Interviewer: The target is a Nitrosopumilus output domain-containing protein: MVLFNDNEIRKALVTVSVEQVLHDIGTPTYEKVIHQLYQEYHCYLPDCFEHPEYLNKILKQLFGNSYLTIVDSIKNRLKDFSSQKSINDFLVSVSK

The starting antibody Fv, numbered sequentially along each chain, is: VH: QVQLVQSGAEVKKPGASVKVSCKASGYGYLANPIHWVRQAPGQGLEWMGWIVFIFDKTNFAQIFQGRVTLTRDTSISTAYMDLNRLKSDDTAVYYCARDPRFSVKYPRMHMAVWGAGTTVTVSS VL: DIQMTQSPSSLSASVGDRVTITCQASQDISRYLNWYQQQPGKAPKLLIYDASRLQTGVPSRFSGSGSGTDFTFTISSLQPEDIGTYYCQQYDDWSTFGGGTKLEIK

Folding the sequences together gives this model.
């Protein structure tokens, strides 16, 4: 049984990977990021697939130079899928 | 830990509506369906439908079409089941359930984690 | 609209007995079938998924087999704590539970 099309699967994979990285740091970290996304952009974590620049900005604001460690963790979880254009585009943009 | 925490018991009159909440914790809940299953006293399990948070995507059993609404609030990790035009035979325990695992190949449709259930009593 | 016919609706067995419960689907559902146990007053517990795979933490005396339309659930040696109602669930097209099998100890 297949619930999702290919784009939905990619969006879900990226979203779950980001969610896992933030939760691995701590639930307060995850909650702070989703709060700021809503406060600044009126959006939620899945929307960062189409708007990785939002996540990049929030991570820089909240964590300063430590954002690089978080982005590196996200890249690592997605490394086997980075040949897919939409996933690579997300990784490039969130890394800026 | 993956957990599903449901709202408390409800007593309703026929014709009213009820909204049951199911708060998800842990990760992986965004992409996997949250299922709703009910059980009337002394009866078997009845699948009602599912919702996927990430896409606000829903499916319902045909007998509930037009009476059930499944929604979610991603900001507080909570799914909702609204059942309207309640009848006495809607008296049941209402469960939410999910699979904590995510699979790229297949969405996980196994109900490995269950809420404790919400008793809804419909009486005149 | 897939119907699941579960048999028997109830049964009584002694500790140590081999117990067999069956589910029949109204159409081919491949291996998209799960088995649950529900003890009185508790939420259902997943035992077997995808027809034959044992869920983590479930004792090996529980097993499942079958594909297509005919599925079998087996308890190889019944224990006192296995009392409860057992349900199959298809998930090939939406989802449907079987009617349940109430298992009692003699």
């Amino acid at each position: 049984m297949v619930l999702f099309n290919d784009n939905e699967i990619r969006k879900a994979l990226v979203t779950v990977s980001v969610e896992q990285v933030l939760h691995d740091i701590g639930t307060p970290t995850y909650e702070k990021v989703i709060h700021q996304l809503y406060q600044e952009y009126h959006c939620y974590l899945p929307d960062c697939f189409e708007h990785p620049e939002y996540l990049n900005k929030i991570l820089k604001q909240l964590f300063g130079n430590s954002y690089l460690t978080i982005v590196d963790s996200i890249k690592n979880r997605l490394k086997d899928f980075s040949s897919q254009k939409s996933i690579n585009d997300f990784l490039v943009s969130v890394s800026k | 830990q993956v957990q599903l925490v449901q709202s408390g018991a409800e007593v309703k009159k026929p014709g009213a509506s009820v909204k049951v909440s199911c708060k998800a914790s842990g990760y992986g809940y965004l992409a996997n369906p949250i299922h709703w299953v009910r059980q009337a006293p002394g009866q078997g399990l009845e699948w009602m439908g599912w919702i996927v948070f990430i896409f606000d995507k829903t499916n319902f059993a045909q007998i509930f079409q037009g009476r059930v609404t499944l929604t979610r609030d991603t900001s507080i990790s909570t799914a909702y089941m609204d059942l309207n035009r309640l009848k006495s035979d809607d008296t049941a325990v209402y469960y939410c359930a999910r699979d904590p695992r995510f699979s790229v190949k297949y969405p996980r449709m196994h109900m490995a984690v269950w809420g404790a259930g919400t008793t809804v009593t419909v009486s005149s | 609209d897939i119907q699941m016919t579960q048999s028997p609706s109830s049964l009584s067995a002694s500790v140590g007995d081999r117990v067999t419960i069956t589910c029949q689907a109204s159409q081919d559902i491949s291996r998209y079938l799960n088995w649950y146990q529900q003890q009185p007053g508790k939420a259902p517990k997943l035992l077997i998924y995808d027809a034959s795979r044992l869920q983590t933490g479930v004792p090996s005396r529980f097993s499942g087999s079958g594909s297509g339309t005919d599925f079998t659930f087996t308890i190889s040696s019944l224990q006192p704590e296995d009392i409860g109602t057992y349900y199959c669930q298809q998930y090939d097209d939406w989802s449907t539970f079987g009617g349940g099998t109430k298992l009692e100890i003699k």

Designer: Every structure and binding effect here is computed, not measured.

Interviewer: We begin with heavy-chain L to F at position 30 and K to L at 105, plus light-chain Y to D at 91. What happens?

Designer: The design scores far above the start and becomes the incumbent. In CDR-H1, L30 only grazes target T15 and E19, whereas F30 rests against T15, Y44, L45 and P46. In CDR-H3, K105 has no steady partner, but L105 meets target L13 and F81. Light-chain position 91 skims target M1 either way. Added hydrophobic contact plausibly helps, though the substitutions share the credit.

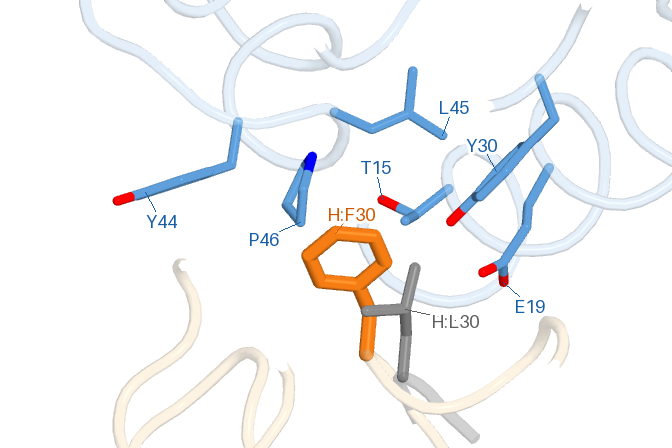
Heavy-chain L to F at position 30 near target T15, Y44, L45 and P46, with the old side chain gray, the new orange and the target blue. These views use one predicted model apiece and draw its polar contacts as dashes; the discussion ignores those that don't recur across predictions.

Interviewer: What about heavy-chain Y to W at position 27, F to D at 55 and L to M at 105?

Designer: The modelled interaction gets much weaker, and no reliable pose emerges. In the incumbent, Y27 touches target E19 and H23, while F55 in CDR-H2 lies against target F4, E8 and K11. Aspartate there might be repelled by E8.

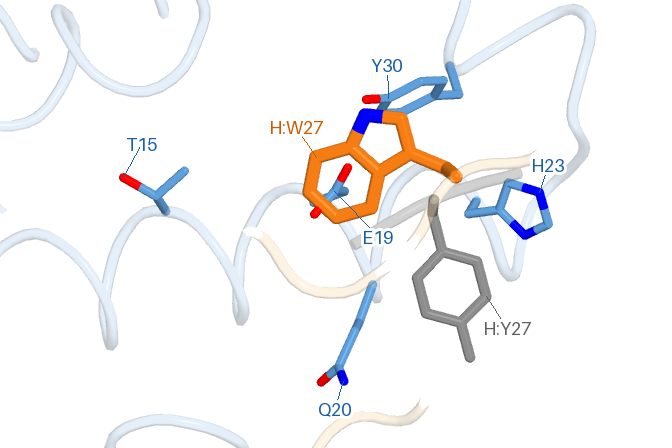
Heavy-chain Y to W at position 27, overlaid on the earlier pose near target E19, Q20 and H23.

Interviewer: And heavy-chain M to D at position 109 alone?

Designer: It is far inferior by the score, with an uncertain pose. M109 only brushes target M1 and L3, so lost contact explains little. A charge may be unwelcome beside those nonpolar side chains.

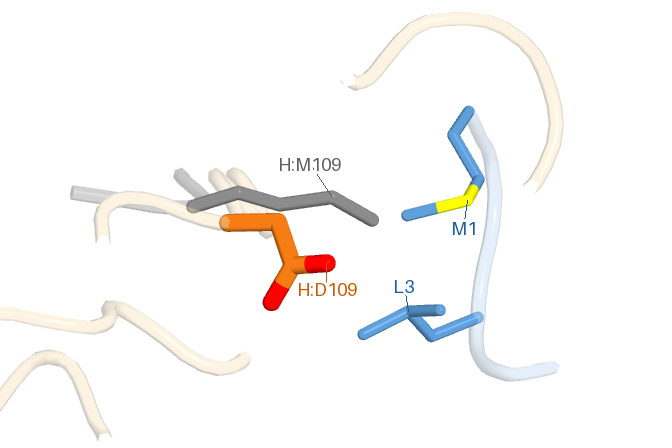
Heavy-chain M to D at position 109, beside target M1 and L3.

Interviewer: Next come heavy-chain G to Y at position 28, F to Y at 55 and L to I at 105.

Designer: That variant is predicted to bind much more weakly and cannot be placed reliably. Even conservative changes at 55 and 105 could disturb their fit, while G28, whose backbone hydrogen-bonds to target E19, may lack room for a ring.

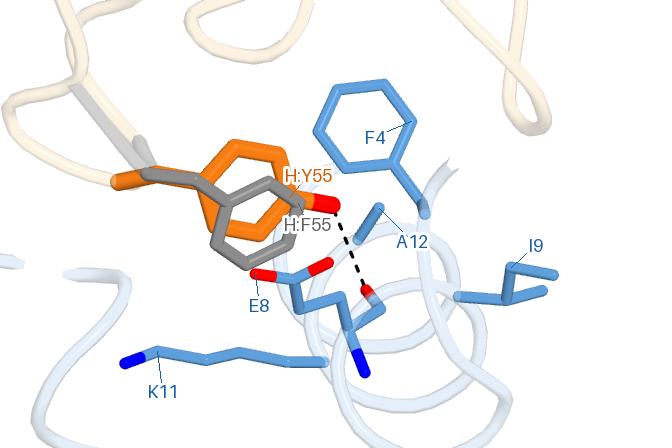
Heavy-chain F to Y at position 55, near target F4, E8 and K11.

Interviewer: How does heavy-chain G to D at position 28 fare?

Designer: It scores far below the incumbent. The backbone hydrogen bond shifts from target E19 to target Y30. Heavy-chain Y27 loses E19, while its neighbours Y29 and F30 form new contacts with it. That rearrangement suggests the loop depends on glycine's small size or flexibility.

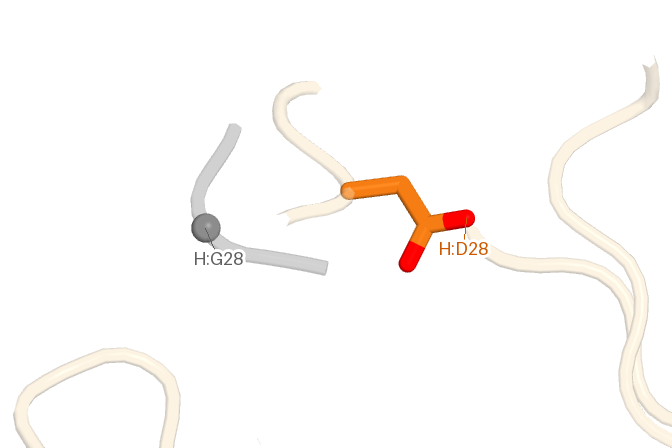
Heavy-chain G to D at position 28, with the old binder overlaid on the new pose and no target residue close enough to draw.

Interviewer: Take heavy-chain Y to R at position 29 and F to L at 102, with light-chain D to R at 91.

Designer: Predicted binding is much weaker. Y29 makes only faint contact, whereas R29 hydrogen-bonds to target Y30 and forms a salt bridge with E31. However, position 102 trades target F4 for V16, light-chain R91 has no steady partner, and heavy-chain F30 and I54 lose target T15. The new polar bonds apparently cannot compensate.

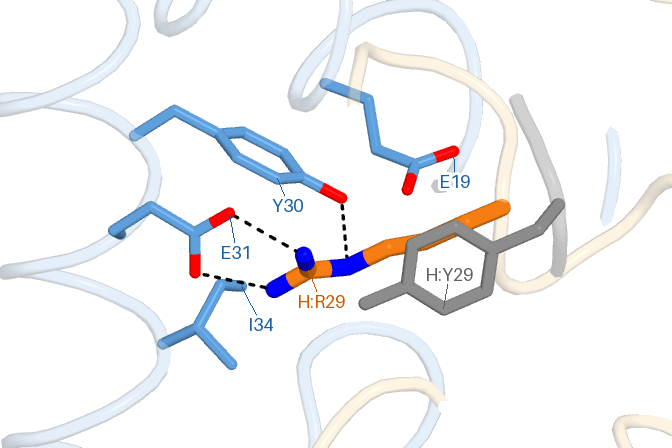
Heavy-chain Y to R at position 29, near target E19, Y30 and E31.

Interviewer: What of heavy-chain Y to F at position 29, K to N at 57 and L to W at 105?

Designer: The score falls far below the incumbent's, and the pose is unresolved. K57 hydrogen-bonds to the backbone of target L3, touches F4 and forms a salt bridge with E8. Short, neutral asparagine cannot supply that bridge, and W105 may crowd target L13 and F81.

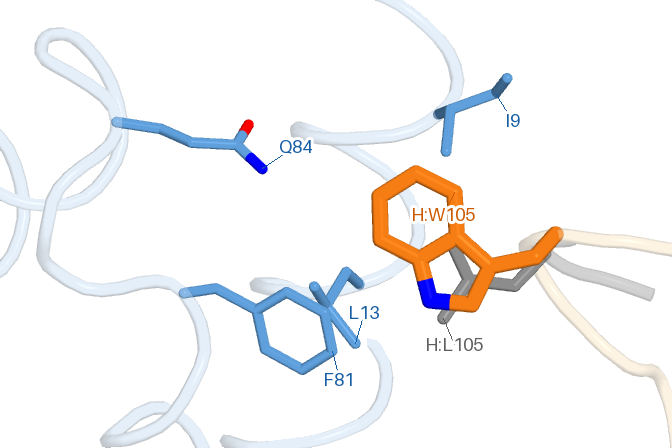
Heavy-chain L to W at position 105, near target L13 and F81.

Interviewer: And light-chain W to P at position 94?

Designer: It is superior by the score and becomes the incumbent. W94, in CDR-L3, touches target M1 and L3, while P94 has no steady contact. Yet heavy-chain F102 and light-chain D93 now reach L3, and heavy-chain M109 reaches M1, although heavy-chain W50 loses target F4. Removing the bulky ring may let the target's N-terminus settle differently.

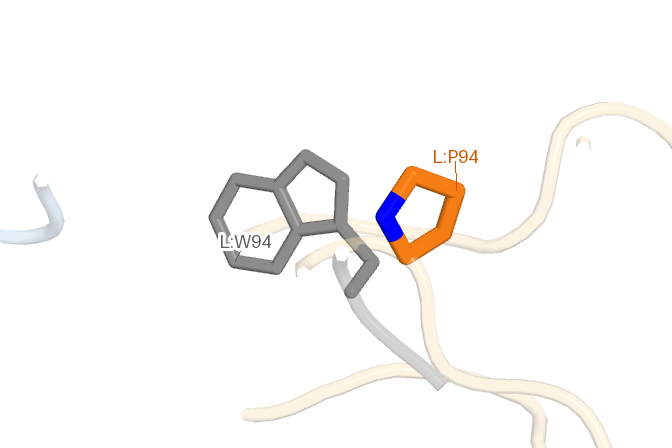
Light-chain W to P at position 94, with the old binder overlaid on the new pose and no target residue close enough to draw.

Interviewer: Now heavy-chain Y to L at position 27 and F to L at 55, with light-chain D to Y at 92?

Designer: This is far inferior by the score, without a dependable pose. Leucine keeps hydrophobicity but may not replace the flat rings of Y27, against target E19, H23 and Y30, and F55, against target F4. Light-chain D92 hardly reaches the target.

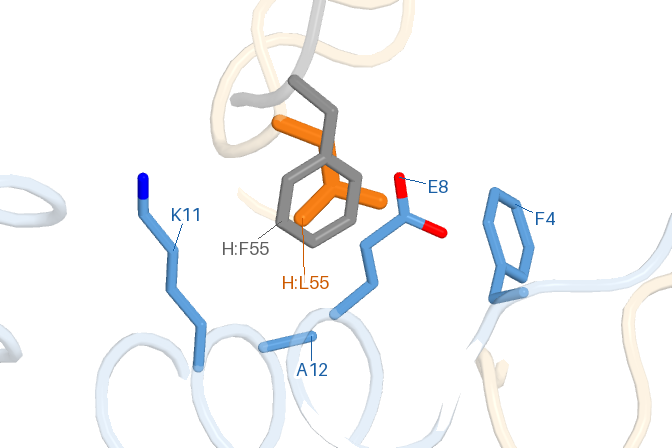
Heavy-chain F to L at position 55, near target F4, E8 and K11.

Interviewer: What does light-chain D to W at position 92 do?

Designer: The modelled interaction weakens sharply. Like aspartate, tryptophan merely grazes target M1. Heavy-chain M109 gains target L3, but heavy-chain Y27 loses target Y30, heavy-chain F30 loses L45, and light-chain D93 loses M1, suggesting a wider shift.

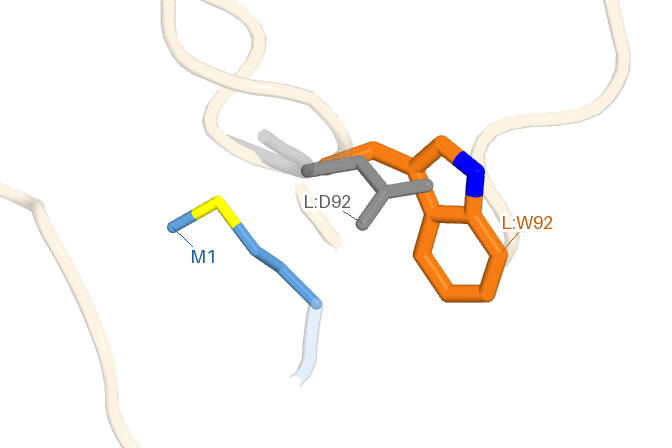
Light-chain D to W at position 92, beside target M1.

Interviewer: And heavy-chain Y to Q at position 27?

Designer: It scores below the incumbent. Glutamine keeps target H23 but gives up E19 and Y30, probably because it lacks the ring's breadth.

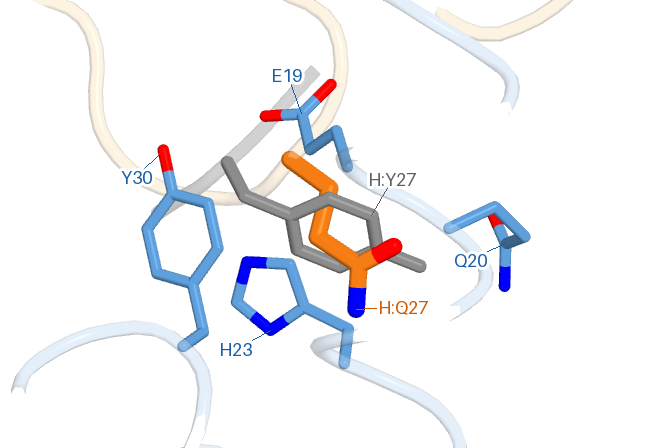
Heavy-chain Y to Q at position 27, near target E19, H23 and Y30.

Interviewer: Consider heavy-chain G to K at position 28, F to N at 30 and P to L at 107.

Designer: Binding is predicted to be far weaker, with no trustworthy placement. The glycine goes, a polar side chain faces target L45 and P46, and CDR-H3 loses a rigid proline against target L3. Any of these could be responsible.

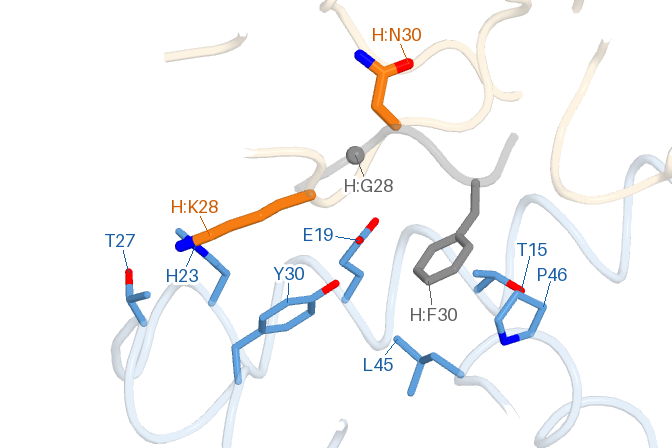
Heavy-chain F to N at position 30 and G to K at 28, overlaid on the earlier pose near target E19, L45 and P46.

Interviewer: How about light-chain D to G at position 92?

Designer: It scores far lower. The faint touch on target M1 disappears and heavy-chain P107 gains M1, which hardly explains the drop. Since tryptophan also fares poorly, aspartate may help shape the loop.

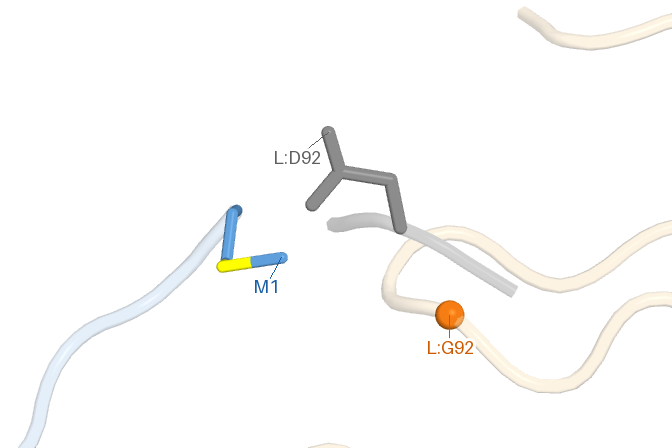
Light-chain D to G at position 92, beside target M1.

Interviewer: Next are heavy-chain Y to F at position 27, I to L at 54 and P to L at 107.

Designer: The modelled interaction is much weaker and the pose doubtful. I54 fits against target K11, T15 and P46, where leucine's different branching might matter, but so might the lost hydroxyl or proline.

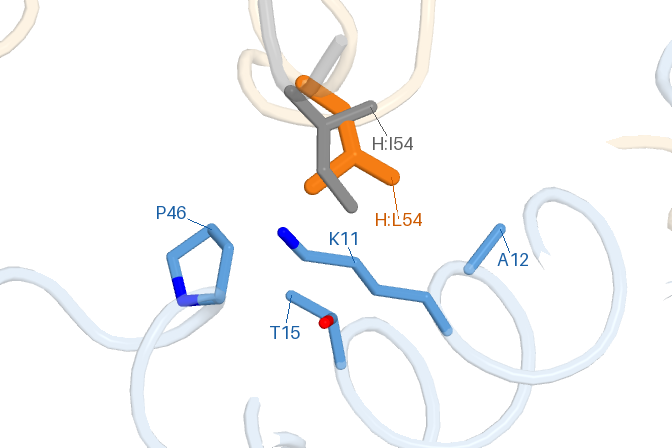
Heavy-chain I to L at position 54, near target K11, T15 and P46.

Interviewer: What if heavy-chain F goes back to L at position 30?

Designer: It scores about level, so the incumbent stays. Leucine keeps target P46 but loses T15, E19 and L45, while target M1 passes from heavy-chain M109 to P107. More contacts need not score higher, and F30 may not be what drives the first round's gain.

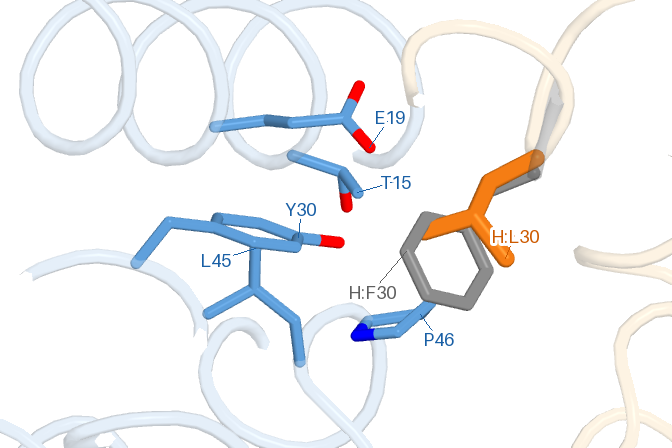
Heavy-chain F to L at position 30, near target T15, E19, L45 and P46.

Interviewer: And heavy-chain G to Y at position 28, F to R at 55 and K to R at 57?

Designer: The variant is far inferior by the score, with no settled pose. R57 preserves the charge facing target E8, but R55 could be repelled by target K11, and glycine is again replaced.

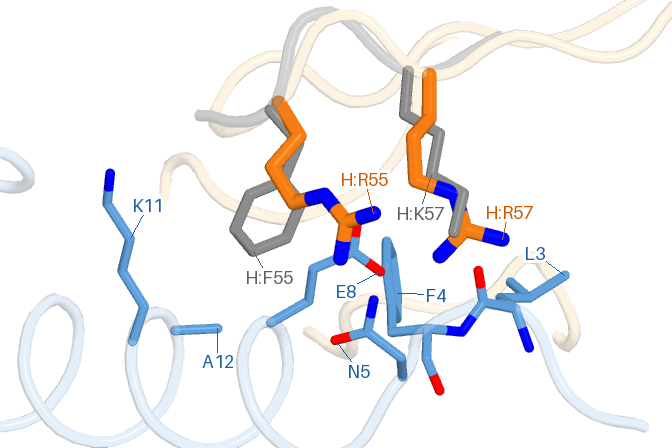
Heavy-chain F to R at position 55 and K to R at 57, overlaid on the earlier pose near target F4, E8 and K11.

Interviewer: What about heavy-chain W to S at position 50 and F to L at 55, with light-chain D to N at 91?

Designer: It is predicted to bind far more weakly, and its placement is unclear. Serine is probably too small to replace W50 against target L3, and the ring beside target F4 goes too. Light-chain D91 has little contact to lose.

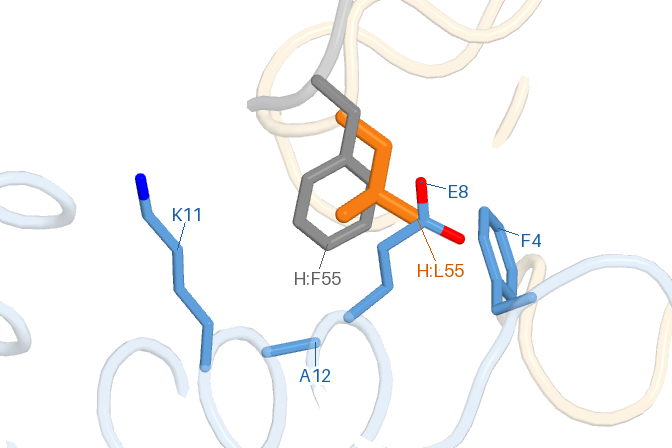
Heavy-chain F to L at position 55, overlaid on the earlier pose near target F4, E8 and K11.

Interviewer: And heavy-chain F to P at position 55, K to Y at 57 and F to V at 102?

Designer: That scores far below the incumbent and yields no convincing pose. All three original residues touch target F4, so this likely strips much of its cover, along with the salt bridge to E8.

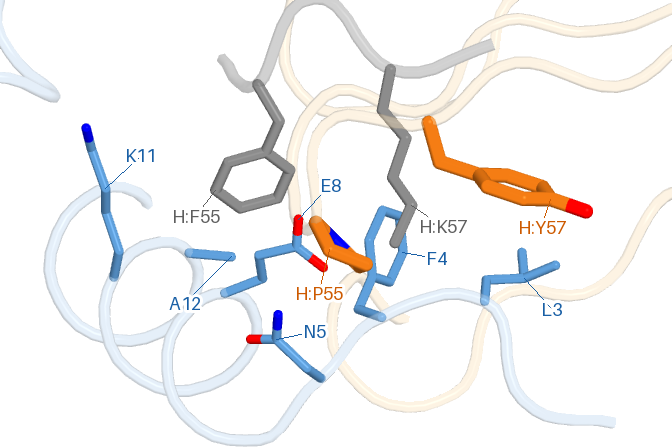
Heavy-chain F to P at position 55 and K to Y at 57, overlaid on the earlier pose near target L3, F4 and E8.

Interviewer: Which design comes out best?

Designer: The one with heavy-chain F30 and L105 and light-chain D91 and P94. It scores far above the start, with a confidently predicted interface: VH: QVQLVQSGAEVKKPGASVKVSCKASGYGYFANPIHWVRQAPGQGLEWMGWIVFIFDKTNFAQIFQGRVTLTRDTSISTAYMDLNRLKSDDTAVYYCARDPRFSVLYPRMHMAVWGAGTTVTVSS VL: DIQMTQSPSSLSASVGDRVTITCQASQDISRYLNWYQQQPGKAPKLLIYDASRLQTGVPSRFSGSGSGTDFTFTISSLQPEDIGTYYCQQDDDPSTFGGGTKLEIK

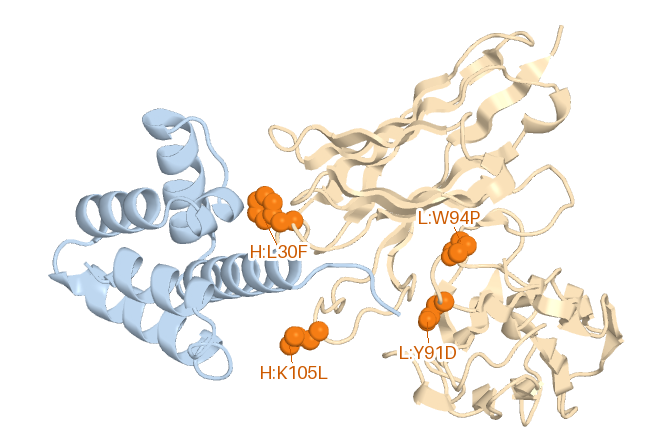
The final complex, with the target pale blue, the binder pale orange and side chains that differ from the start as orange spheres.

Interviewer: What does this target want from a binder?

Designer: The predictions favor nonpolar cover for target M1, L3 and F4 from heavy-chain W50, V52, F55, F102, P107 and M109, with K57 pairing with target E8. Heavy-chain V104 and L105 cover target L13, I54 meets T15 and P46, and position 30 accepts phenylalanine or leucine. The support for F55, K57 and L105 is indirect, since they only change alongside other positions.

Single substitutions give firmer guidance. In the heavy chain, the predictions favor tyrosine over glutamine at position 27 and disfavor aspartate in place of G28 or M109. In the light chain, they favor proline over tryptophan at 94, and keeping D92 despite its slight contact with the target.